User: What surface does this antibody Fv cover on its target, toluene 4-monooxygenase protein C from Actinomycetes?

Target: MAWTDVASLDEVWEGDVLEVTAGAEQVLLAHLPGGALRAYQAVCPHSRFPLVNGAVEDGVLTCAAHHWEFDLATGESLNPSDCRLYSFPVRADGERIIVGIPPDGRRHYHRCRGDATAAPTGRRFS

Starting Fv: VH: EVQLVESGGGLVQPGRSLRLSCTASGFTVSDYDMSWVRQAPGKGLEWVAEIQNYDHEIHTEYAESVKGRFTISRDDSKSIVYLQMNSLRTEDTALYYCTRDNEEEDDDGEVYDIGMDVWGKGTTVTVSS VL: DIQMTQSPSSVSASVGDRVTITCRASQSTYFFLNWYQQKPGKAPKLLIYAIDTLHSGVPSRFSGSGSGTDFTLTISSLQPEDFASYFCQQLNGDIYTFGGGTKVEME

Modelled complex:
Amino acid sequence: MAWTDVASLDEVWEGDVLEVTAGAEQVLLAHLPGGALRAYQAVCPHSRFPLVNGAVEDGVLTCAAHHWEFDLATGESLNPSDCRLYSFPVRADGERIIVGIPPDGRRHYHRCRGDATAAPTGRRFS
Amino acid sequence: EVQLVESGGGLVQPGRSLRLSCTASGFTVSDYDMSWVRQAPGKGLEWVAEIQNYDHEIHTEYAESVKGRFTISRDDSKSIVYLQMNSLRTEDTALYYCTRDNEEEDDDGEVYDIGMDVWGKGTTVTVSS
Amino acid sequence: DIQMTQSPSSVSASVGDRVTITCRASQSTYFFLNWYQQKPGKAPKLLIYAIDTLHSGVPSRFSGSGSGTDFTLTISSLQPEDFASYFCQQLNGDIYTFGGGTKVEME
């Protein structure tokens, strides 16, 4: 892992997300209630829109494009439930947030073509 | 061999409609995202529309310049992608290419977008009074 | 909407020359920047994807680089078959945008 300093803790409050750059990767930081940190792919695996533009409520990120929902604690999709965000190792080092990037020279993300009809609410128009 | 063949182009008057067809061979069209890209005479490339393959839903996206006028669709049983072009304007005059929008998936489920790796020869649309 | 500004619009070069083409995005993008080659009367061909990854069968004299908003295609030693037009392309939120193109011509 290539560990990269990406932000300070006060740049992303508990309950919020922040998009940062770590080497060649764009990373979505999530600061969970209780202080835990998570780092995920920056783009929605369904629409490839920036996840940072989504709404966050009660630890769930809803993508702005097609309203897919992701549990920020696990990176798993809740609606539909057959997708997982690519996750990066992340920790605090004092007041700094550092993210682990695989040293393989590749870009990392999942894309999901899962069943969008499992989404129970929201507008989905193409 | 992998191939895309476009057809249905021609000369039409402004305000009229035209439907383009893209016939795929050598691969299963329903396994891929597919696009239309156009090139006006002496100009560059302009993406027009994409139809994405999802398990239970057709998802489409359009360039702002054609939104509301053009409709991309496909018939997977015939391996054909369509572009229905309504309310045509002189600025829609171009050579229209069909493209396969490829990606790779590794053993861990990671997907890497490759891009438009197969192109047809194009079909010409001329909108003129 | 993202605009792609590609420069130069044309370049005259000789076989063996190093050619550099630049592409600038109006906004920072993630990683969906590709390069395509188009010869006269032919469809474009994918050359480079993901900024710097050569598509299968592309000669090693082609390279891509860049980050943020600024990207570069380099041909280290121009060959006769490289006289063509080159286009950058990016993807942002399922929207594709091409650069205006660069025509590489024989001097």

Expert: It covers a mostly looped, arginine-rich surface, including His46 to Pro50 and Arg107 to Asp115, along with Glu19 and Gln26 on strands. Target residues have no prefix here, while H: and L: mark the binder's heavy and light chains, each numbered sequentially. All structures and changes in binding come from computation, not experiment.

User: What does the first round, H:Tyr54 to Lys in CDR-H2, do?

Expert: The modelled interaction gets weaker. The tyrosine rests against His46 and Arg113 and hydrogen-bonds to Arg111 and the His46 backbone. With lysine, no reliable pose emerges. Losing the ring and adding positive charge beside arginines may both hurt.

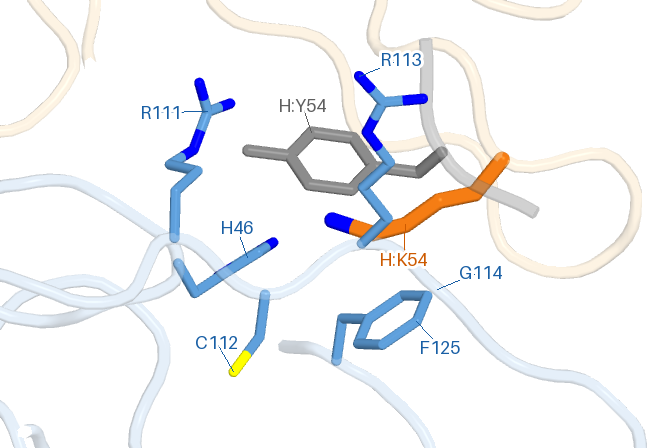
H:Tyr54 to Lys near His46, Arg111 and Arg113, with the old side chain gray, the new one orange and target residues blue. Dashes in these pictures mark polar contacts in a single prediction; some don't hold up in repeat predictions, and the text doesn't count them.

User: And H:Glu57 to Lys, in the same loop?

Expert: The calculation disfavors it. The glutamate has no lasting target contact, yet the lysine variant cannot be placed with confidence. Contacts don't explain this, though charge reversal near a basic surface might.

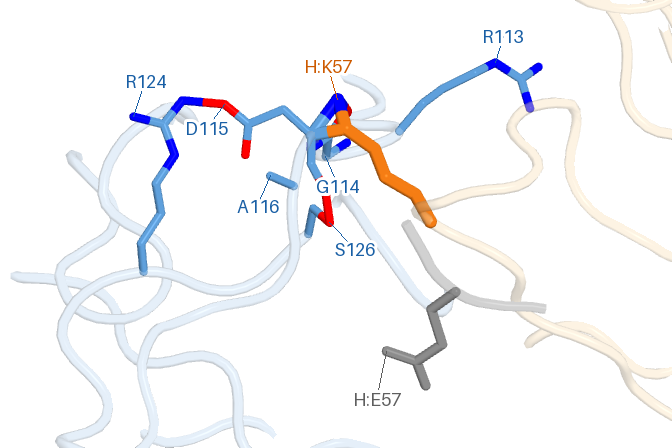
H:Glu57 to Lys near Arg113, Asp115 and Arg124.

User: What about L:Phe31 to Gly in CDR-L1?

Expert: This is a better predicted binder and becomes the baseline, the design that further substitutions build on. Phenylalanine lies against Arg107 and Tyr109, whereas glycine only grazes Arg107. Neighboring L:Phe32 gains contact with Arg48, and H:His56 loosens from Asp115. Removing bulk may let the loop settle better.

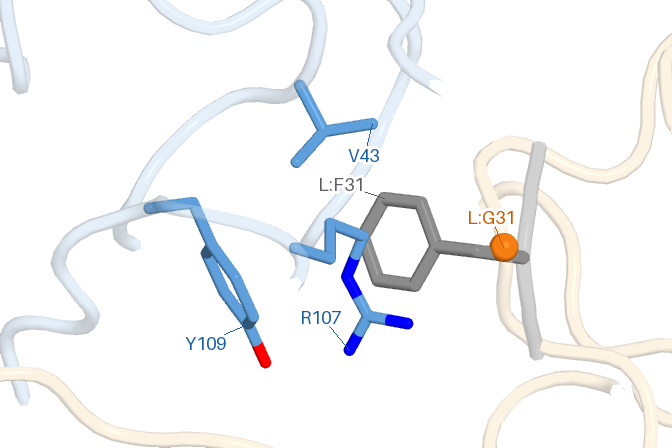
L:Phe31 to Gly beside Val43, Arg107 and Tyr109.

User: How does H:Tyr54 to Lys fare on this baseline?

Expert: It is again disfavored by the calculation. Lysine keeps none of the tyrosine's contacts with His46, Arg111 and Arg113, and the pose shifts, bringing H:Glu57 against Gly114. The tyrosine stays.

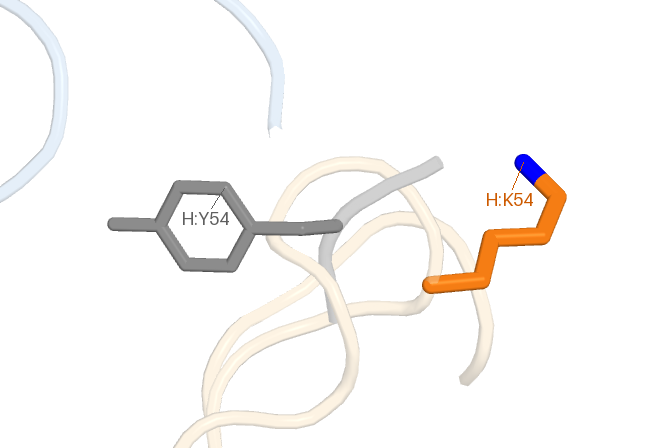
H:Tyr54 to Lys, with the old binder laid onto the new pose.

User: What happens with L:Asp94 to Gln in CDR-L3?

Expert: The modelled interaction gets much weaker. Aspartate sits against Ser47 and forms a salt bridge with Arg48, while the glutamine variant has no dependable pose. A longer, neutral side chain probably complements that arginine poorly.

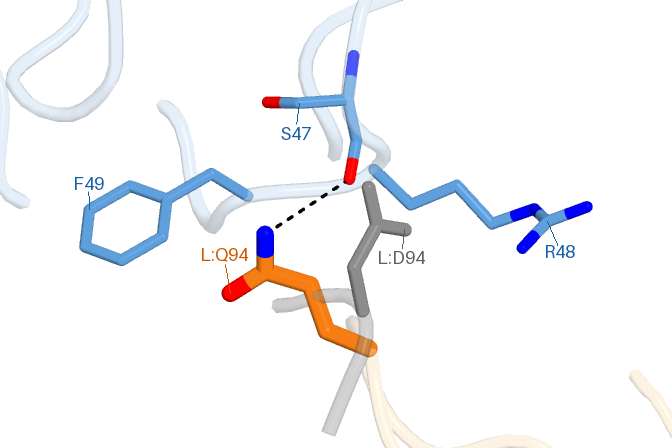
L:Asp94 to Gln beside Ser47, Arg48 and Phe49.

User: And H:His56 to Tyr in CDR-H2?

Expert: Predicted binding is essentially unchanged, so the baseline keeps histidine. Either ring only brushes Asp115, which suggests little is at stake here in this pose.

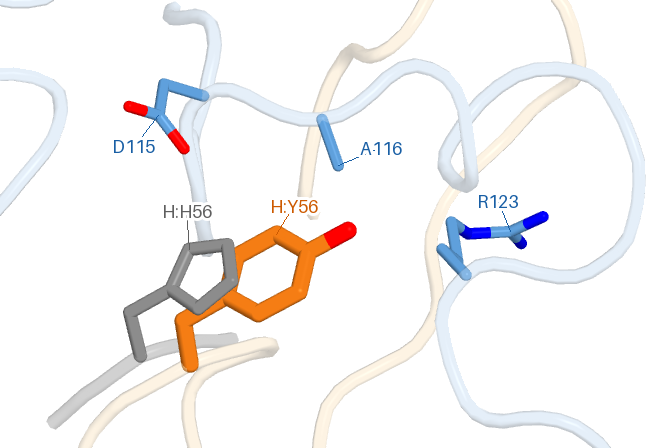
H:His56 to Tyr near Asp115, Ala116 and Arg123.

User: What does L:Tyr30 to Pro do in CDR-L1?

Expert: It makes a far poorer predicted binder. The tyrosine hydrogen-bonds to Glu19 and nestles among Glu19, Gln26, Ala42, Val43 and Pro50. With proline, the placement of the binder is uncertain. Proline lacks both the reach and the hydroxyl, and it may also distort the loop.

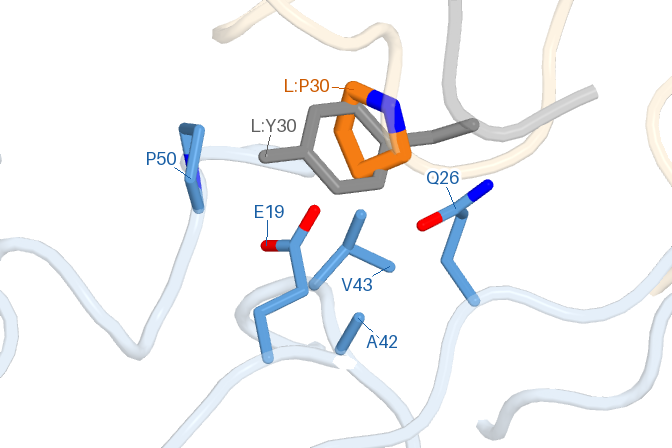
L:Tyr30 to Pro among Glu19, Gln26, Ala42, Val43 and Pro50.

User: How does the round with H:Tyr54 to Leu go?

Expert: The calculation disfavors it. Leucine still leans on His46 and Arg113 but cannot make the tyrosine's hydrogen bonds. Hydrogen bonds from H:Glu110 to His108 and between the L:Gly93 and Arg48 backbones also disappear. Taken with the lysine results, this suggests the site prefers a ring with a hydroxyl.

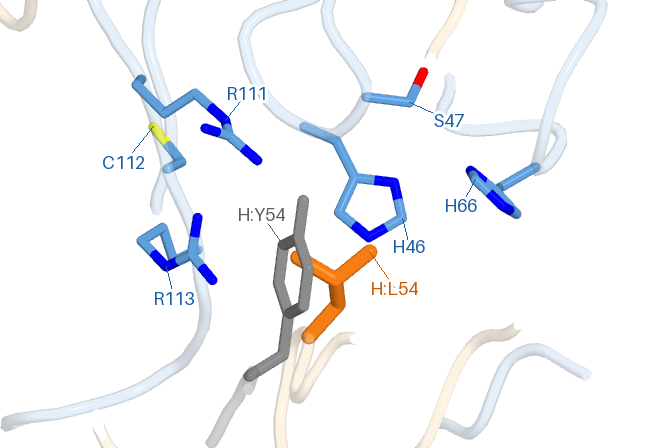
H:Tyr54 to Leu near His46, Arg111 and Arg113.

User: What about L:Gly31 to Val?

Expert: The modelled interaction becomes far weaker. Glycine just reaches Arg107, and valine leaves no trustworthy pose. Since glycine also outperforms phenylalanine, this position may need minimal bulk or a backbone shape that glycine adopts easily.

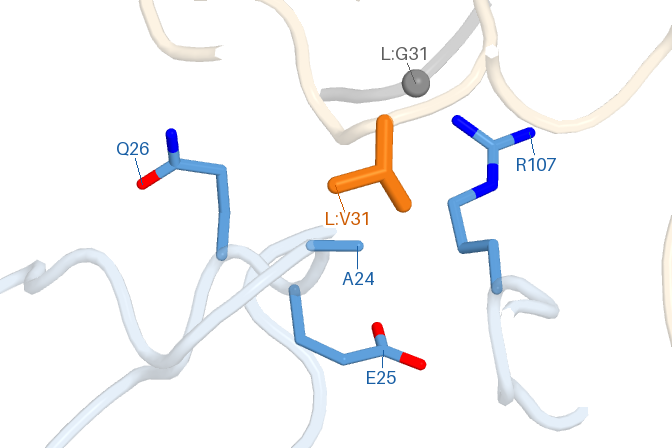
L:Gly31 to Val near Glu25, Gln26 and Arg107.

User: And L:Tyr96 to Ala in CDR-L3?

Expert: That gives a poorer predicted binder. The tyrosine lightly touches Arg48, while alanine has no persistent contact. The L:Gly93 backbone gains a hydrogen bond to Arg48, but H:Glu110 loses its bond to His108. The ring may support the site more than its light contact suggests.

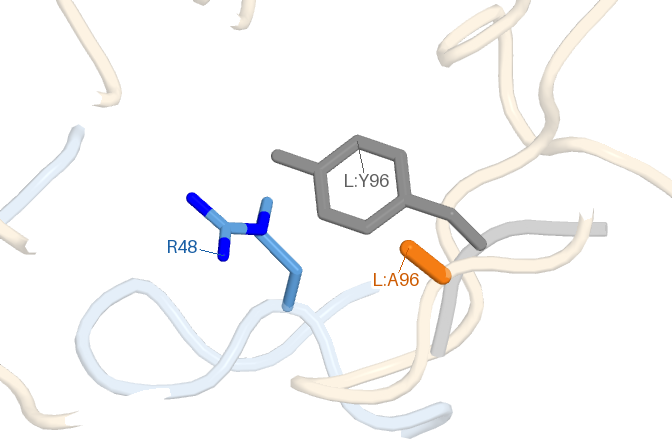
L:Tyr96 to Ala beside Arg48.

User: What comes of L:Phe32 to Tyr in CDR-L1?

Expert: It is strongly disfavored by the calculation. Phenylalanine fits against Val43, Arg48 and Tyr109, and the tyrosine variant finds no convincing pose. The only addition is a hydroxyl, which may lack room or a hydrogen-bond partner there.

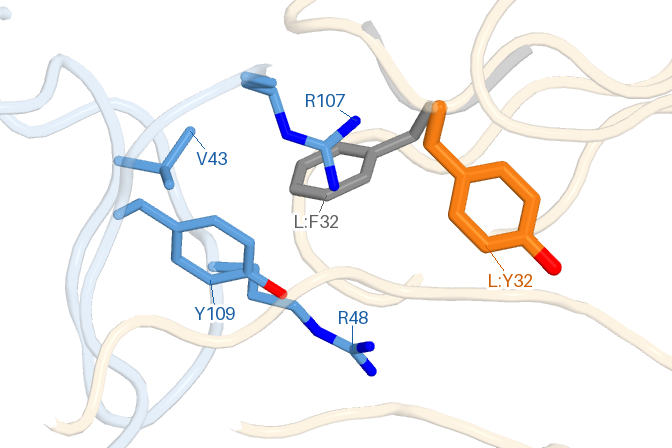
L:Phe32 to Tyr near Val43, Arg48 and Tyr109, with the variant laid onto the earlier design's pose.

User: What if a round combines H:His56 to Tyr, H:Glu57 to Gly and, in CDR-H3, H:Asp113 to Leu?

Expert: Together they weaken the modelled interaction. The pose shifts, and H:Tyr56 lies against Arg111, Cys112 and Arg113, with a backbone hydrogen bond to His46. H:Gly57 loses the hydrogen bond that the baseline's glutamate makes to His46. H:Leu113 only skims Arg48 and Tyr109, giving up a salt bridge and a hydrogen bond, respectively.

H:Glu50 and H:Glu105 gain salt bridges to Arg48 and Arg113, but H:Asp33 loses its bridge to Arg113 and H:Tyr54 leaves His46. No single substitution can be blamed.

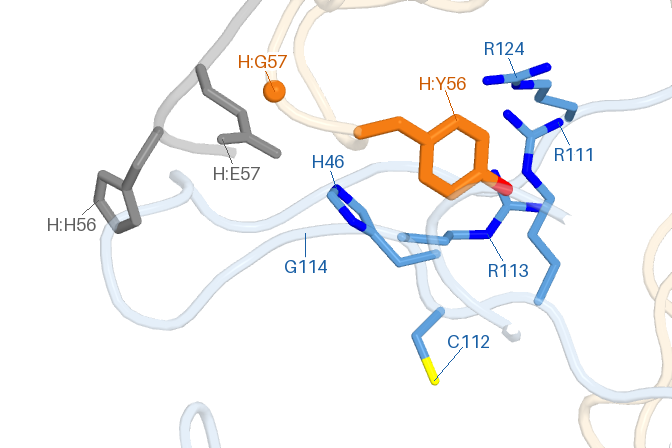
H:His56 to Tyr and H:Glu57 to Gly near His46, Arg111 and Arg113, with the old binder laid onto the new pose.

User: And H:Asp113 to Val alone?

Expert: It is a poorer predicted binder. Valine rests on Tyr109 but gives up the hydrogen bond to it and the salt bridge to Arg48, and H:Glu110 loses its bond to His108. The nonpolar contact apparently doesn't repay those losses.

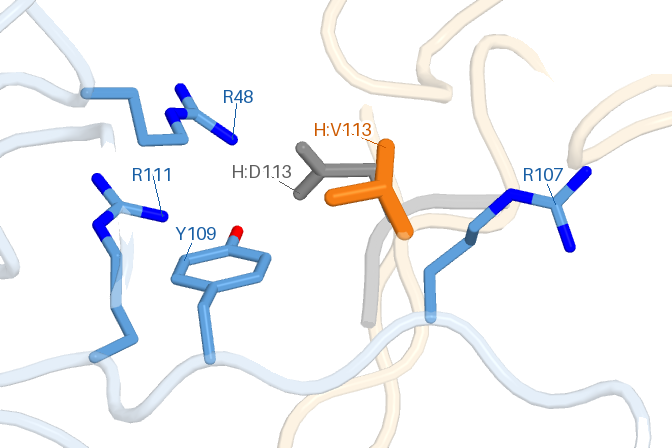
H:Asp113 to Val near Arg48 and Tyr109.

User: How does L:Leu91 to Asp in CDR-L3 fare?

Expert: The modelled interaction gets far weaker. Leucine lies against Arg48, while the aspartate variant has no reliable placement. Although an acid could in principle pair with that arginine, the result suggests this position needs leucine's nonpolar bulk more than a complementary charge.

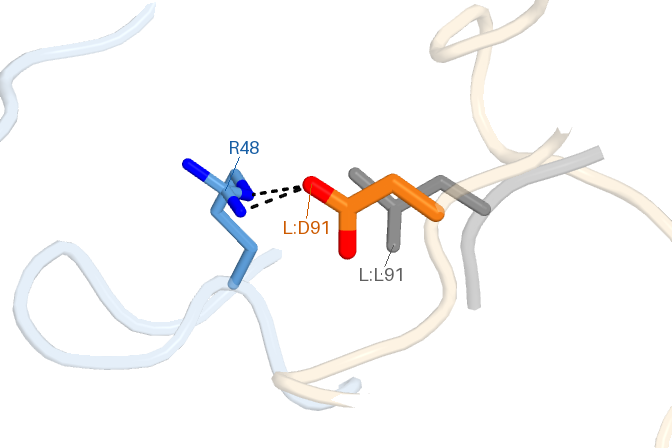
L:Leu91 to Asp beside Arg48.

User: What about H:His56 to Tyr and H:Asp113 to Leu with H:Glu110 to Val in CDR-H3?

Expert: The calculation favors this set, and all three enter the baseline. H:Tyr56 meets Trp68 and Gly114 instead of brushing Asp115. H:Val110 lies against Tyr86 and His108, giving up glutamate's salt bridge to Arg106 and hydrogen bond to His108. H:Leu113 again only skims Arg48 and Tyr109, but H:Glu103 now forms a salt bridge with Arg48, perhaps standing in for the lost aspartate. H:Tyr54 also gains contact with Cys112.

Valine plausibly suits its aromatic neighbors, but this set also differs from the earlier triple in keeping H:Glu57, so the credit can't be assigned.

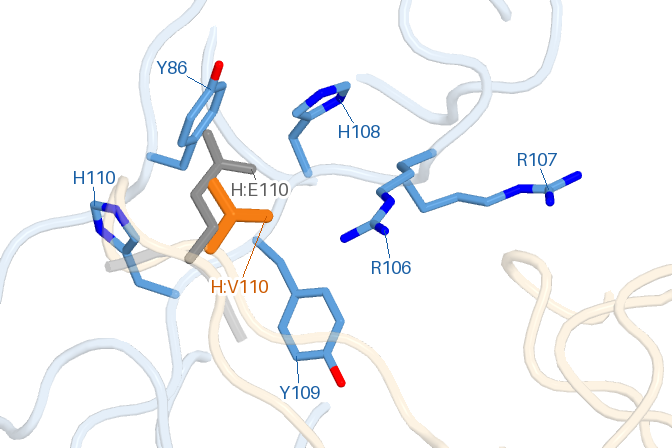
H:Glu110 to Val near Tyr86, Arg106 and His108.

User: What does L:Asn92 to Leu do in CDR-L3?

Expert: The modelled interaction gets stronger, and leucine joins the baseline. Asparagine hardly reaches Pro50, whereas leucine sits against it, probably a better match for that nonpolar ring. H:Leu113 now settles on Arg48, and the L:Leu91 backbone hydrogen-bonds to that arginine. H:Asn53 bonds to Arg113 through its side chain instead of its backbone, while H:Tyr54 loses contact with Cys112 and H:Asp55 with Gly114.

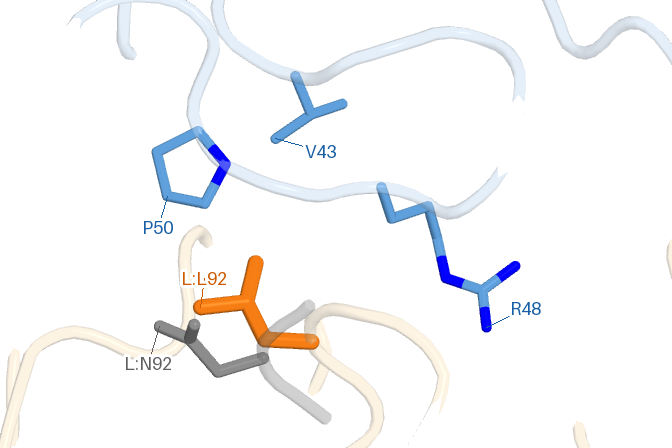
L:Asn92 to Leu beside Val43, Arg48 and Pro50.

User: Which design is best overall?

Expert: It carries L:Phe31 to Gly, L:Asn92 to Leu, H:His56 to Tyr, H:Glu110 to Val and H:Asp113 to Leu. It is a far better predicted binder than the start, with a confidently modelled interface.

Final Fv: VH: EVQLVESGGGLVQPGRSLRLSCTASGFTVSDYDMSWVRQAPGKGLEWVAEIQNYDYEIHTEYAESVKGRFTISRDDSKSIVYLQMNSLRTEDTALYYCTRDNEEEDDDGVVYLIGMDVWGKGTTVTVSS VL: DIQMTQSPSSVSASVGDRVTITCRASQSTYGFLNWYQQKPGKAPKLLIYAIDTLHSGVPSRFSGSGSGTDFTLTISSLQPEDFASYFCQQLLGDIYTFGGGTKVEME

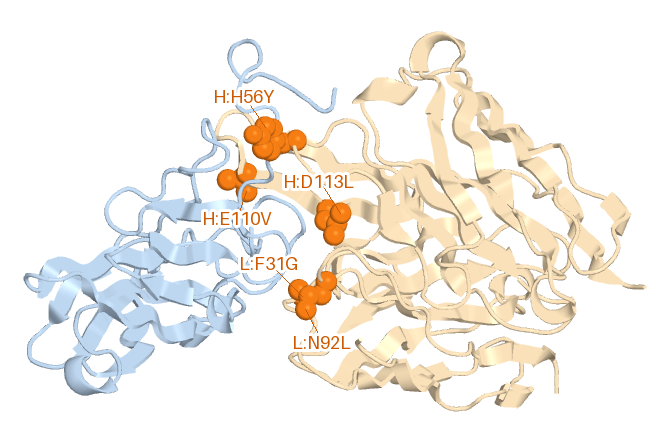
The whole final complex, with the target pale blue, the binder pale orange and side chains that differ from the start as orange spheres.

User: So what does this target want from a binder?

Expert: The predictions favor acidic side chains facing Arg111 and Arg113, supplied by H:Asp33 and H:Glu103, and a close fit around Arg48 from L:Phe32, H:Leu113, L:Tyr96 and the CDR-L3 backbone. They favor tyrosine at L:30, glycine at L:31, leucine at L:91 and another leucine at L:92 against Pro50. H:Tyr54 and L:Asp94 beat their tested replacements, although the former's contacts and the latter's salt bridge are not evident in the final model. H:Tyr56, H:Val110 and H:Leu113 are supported only as a set.

The predictions disfavor lysine at H:54 or H:57, proline at L:30, bulk at L:31, a hydroxyl at L:32, aspartate at L:91, alanine at L:96 and valine alone at H:113.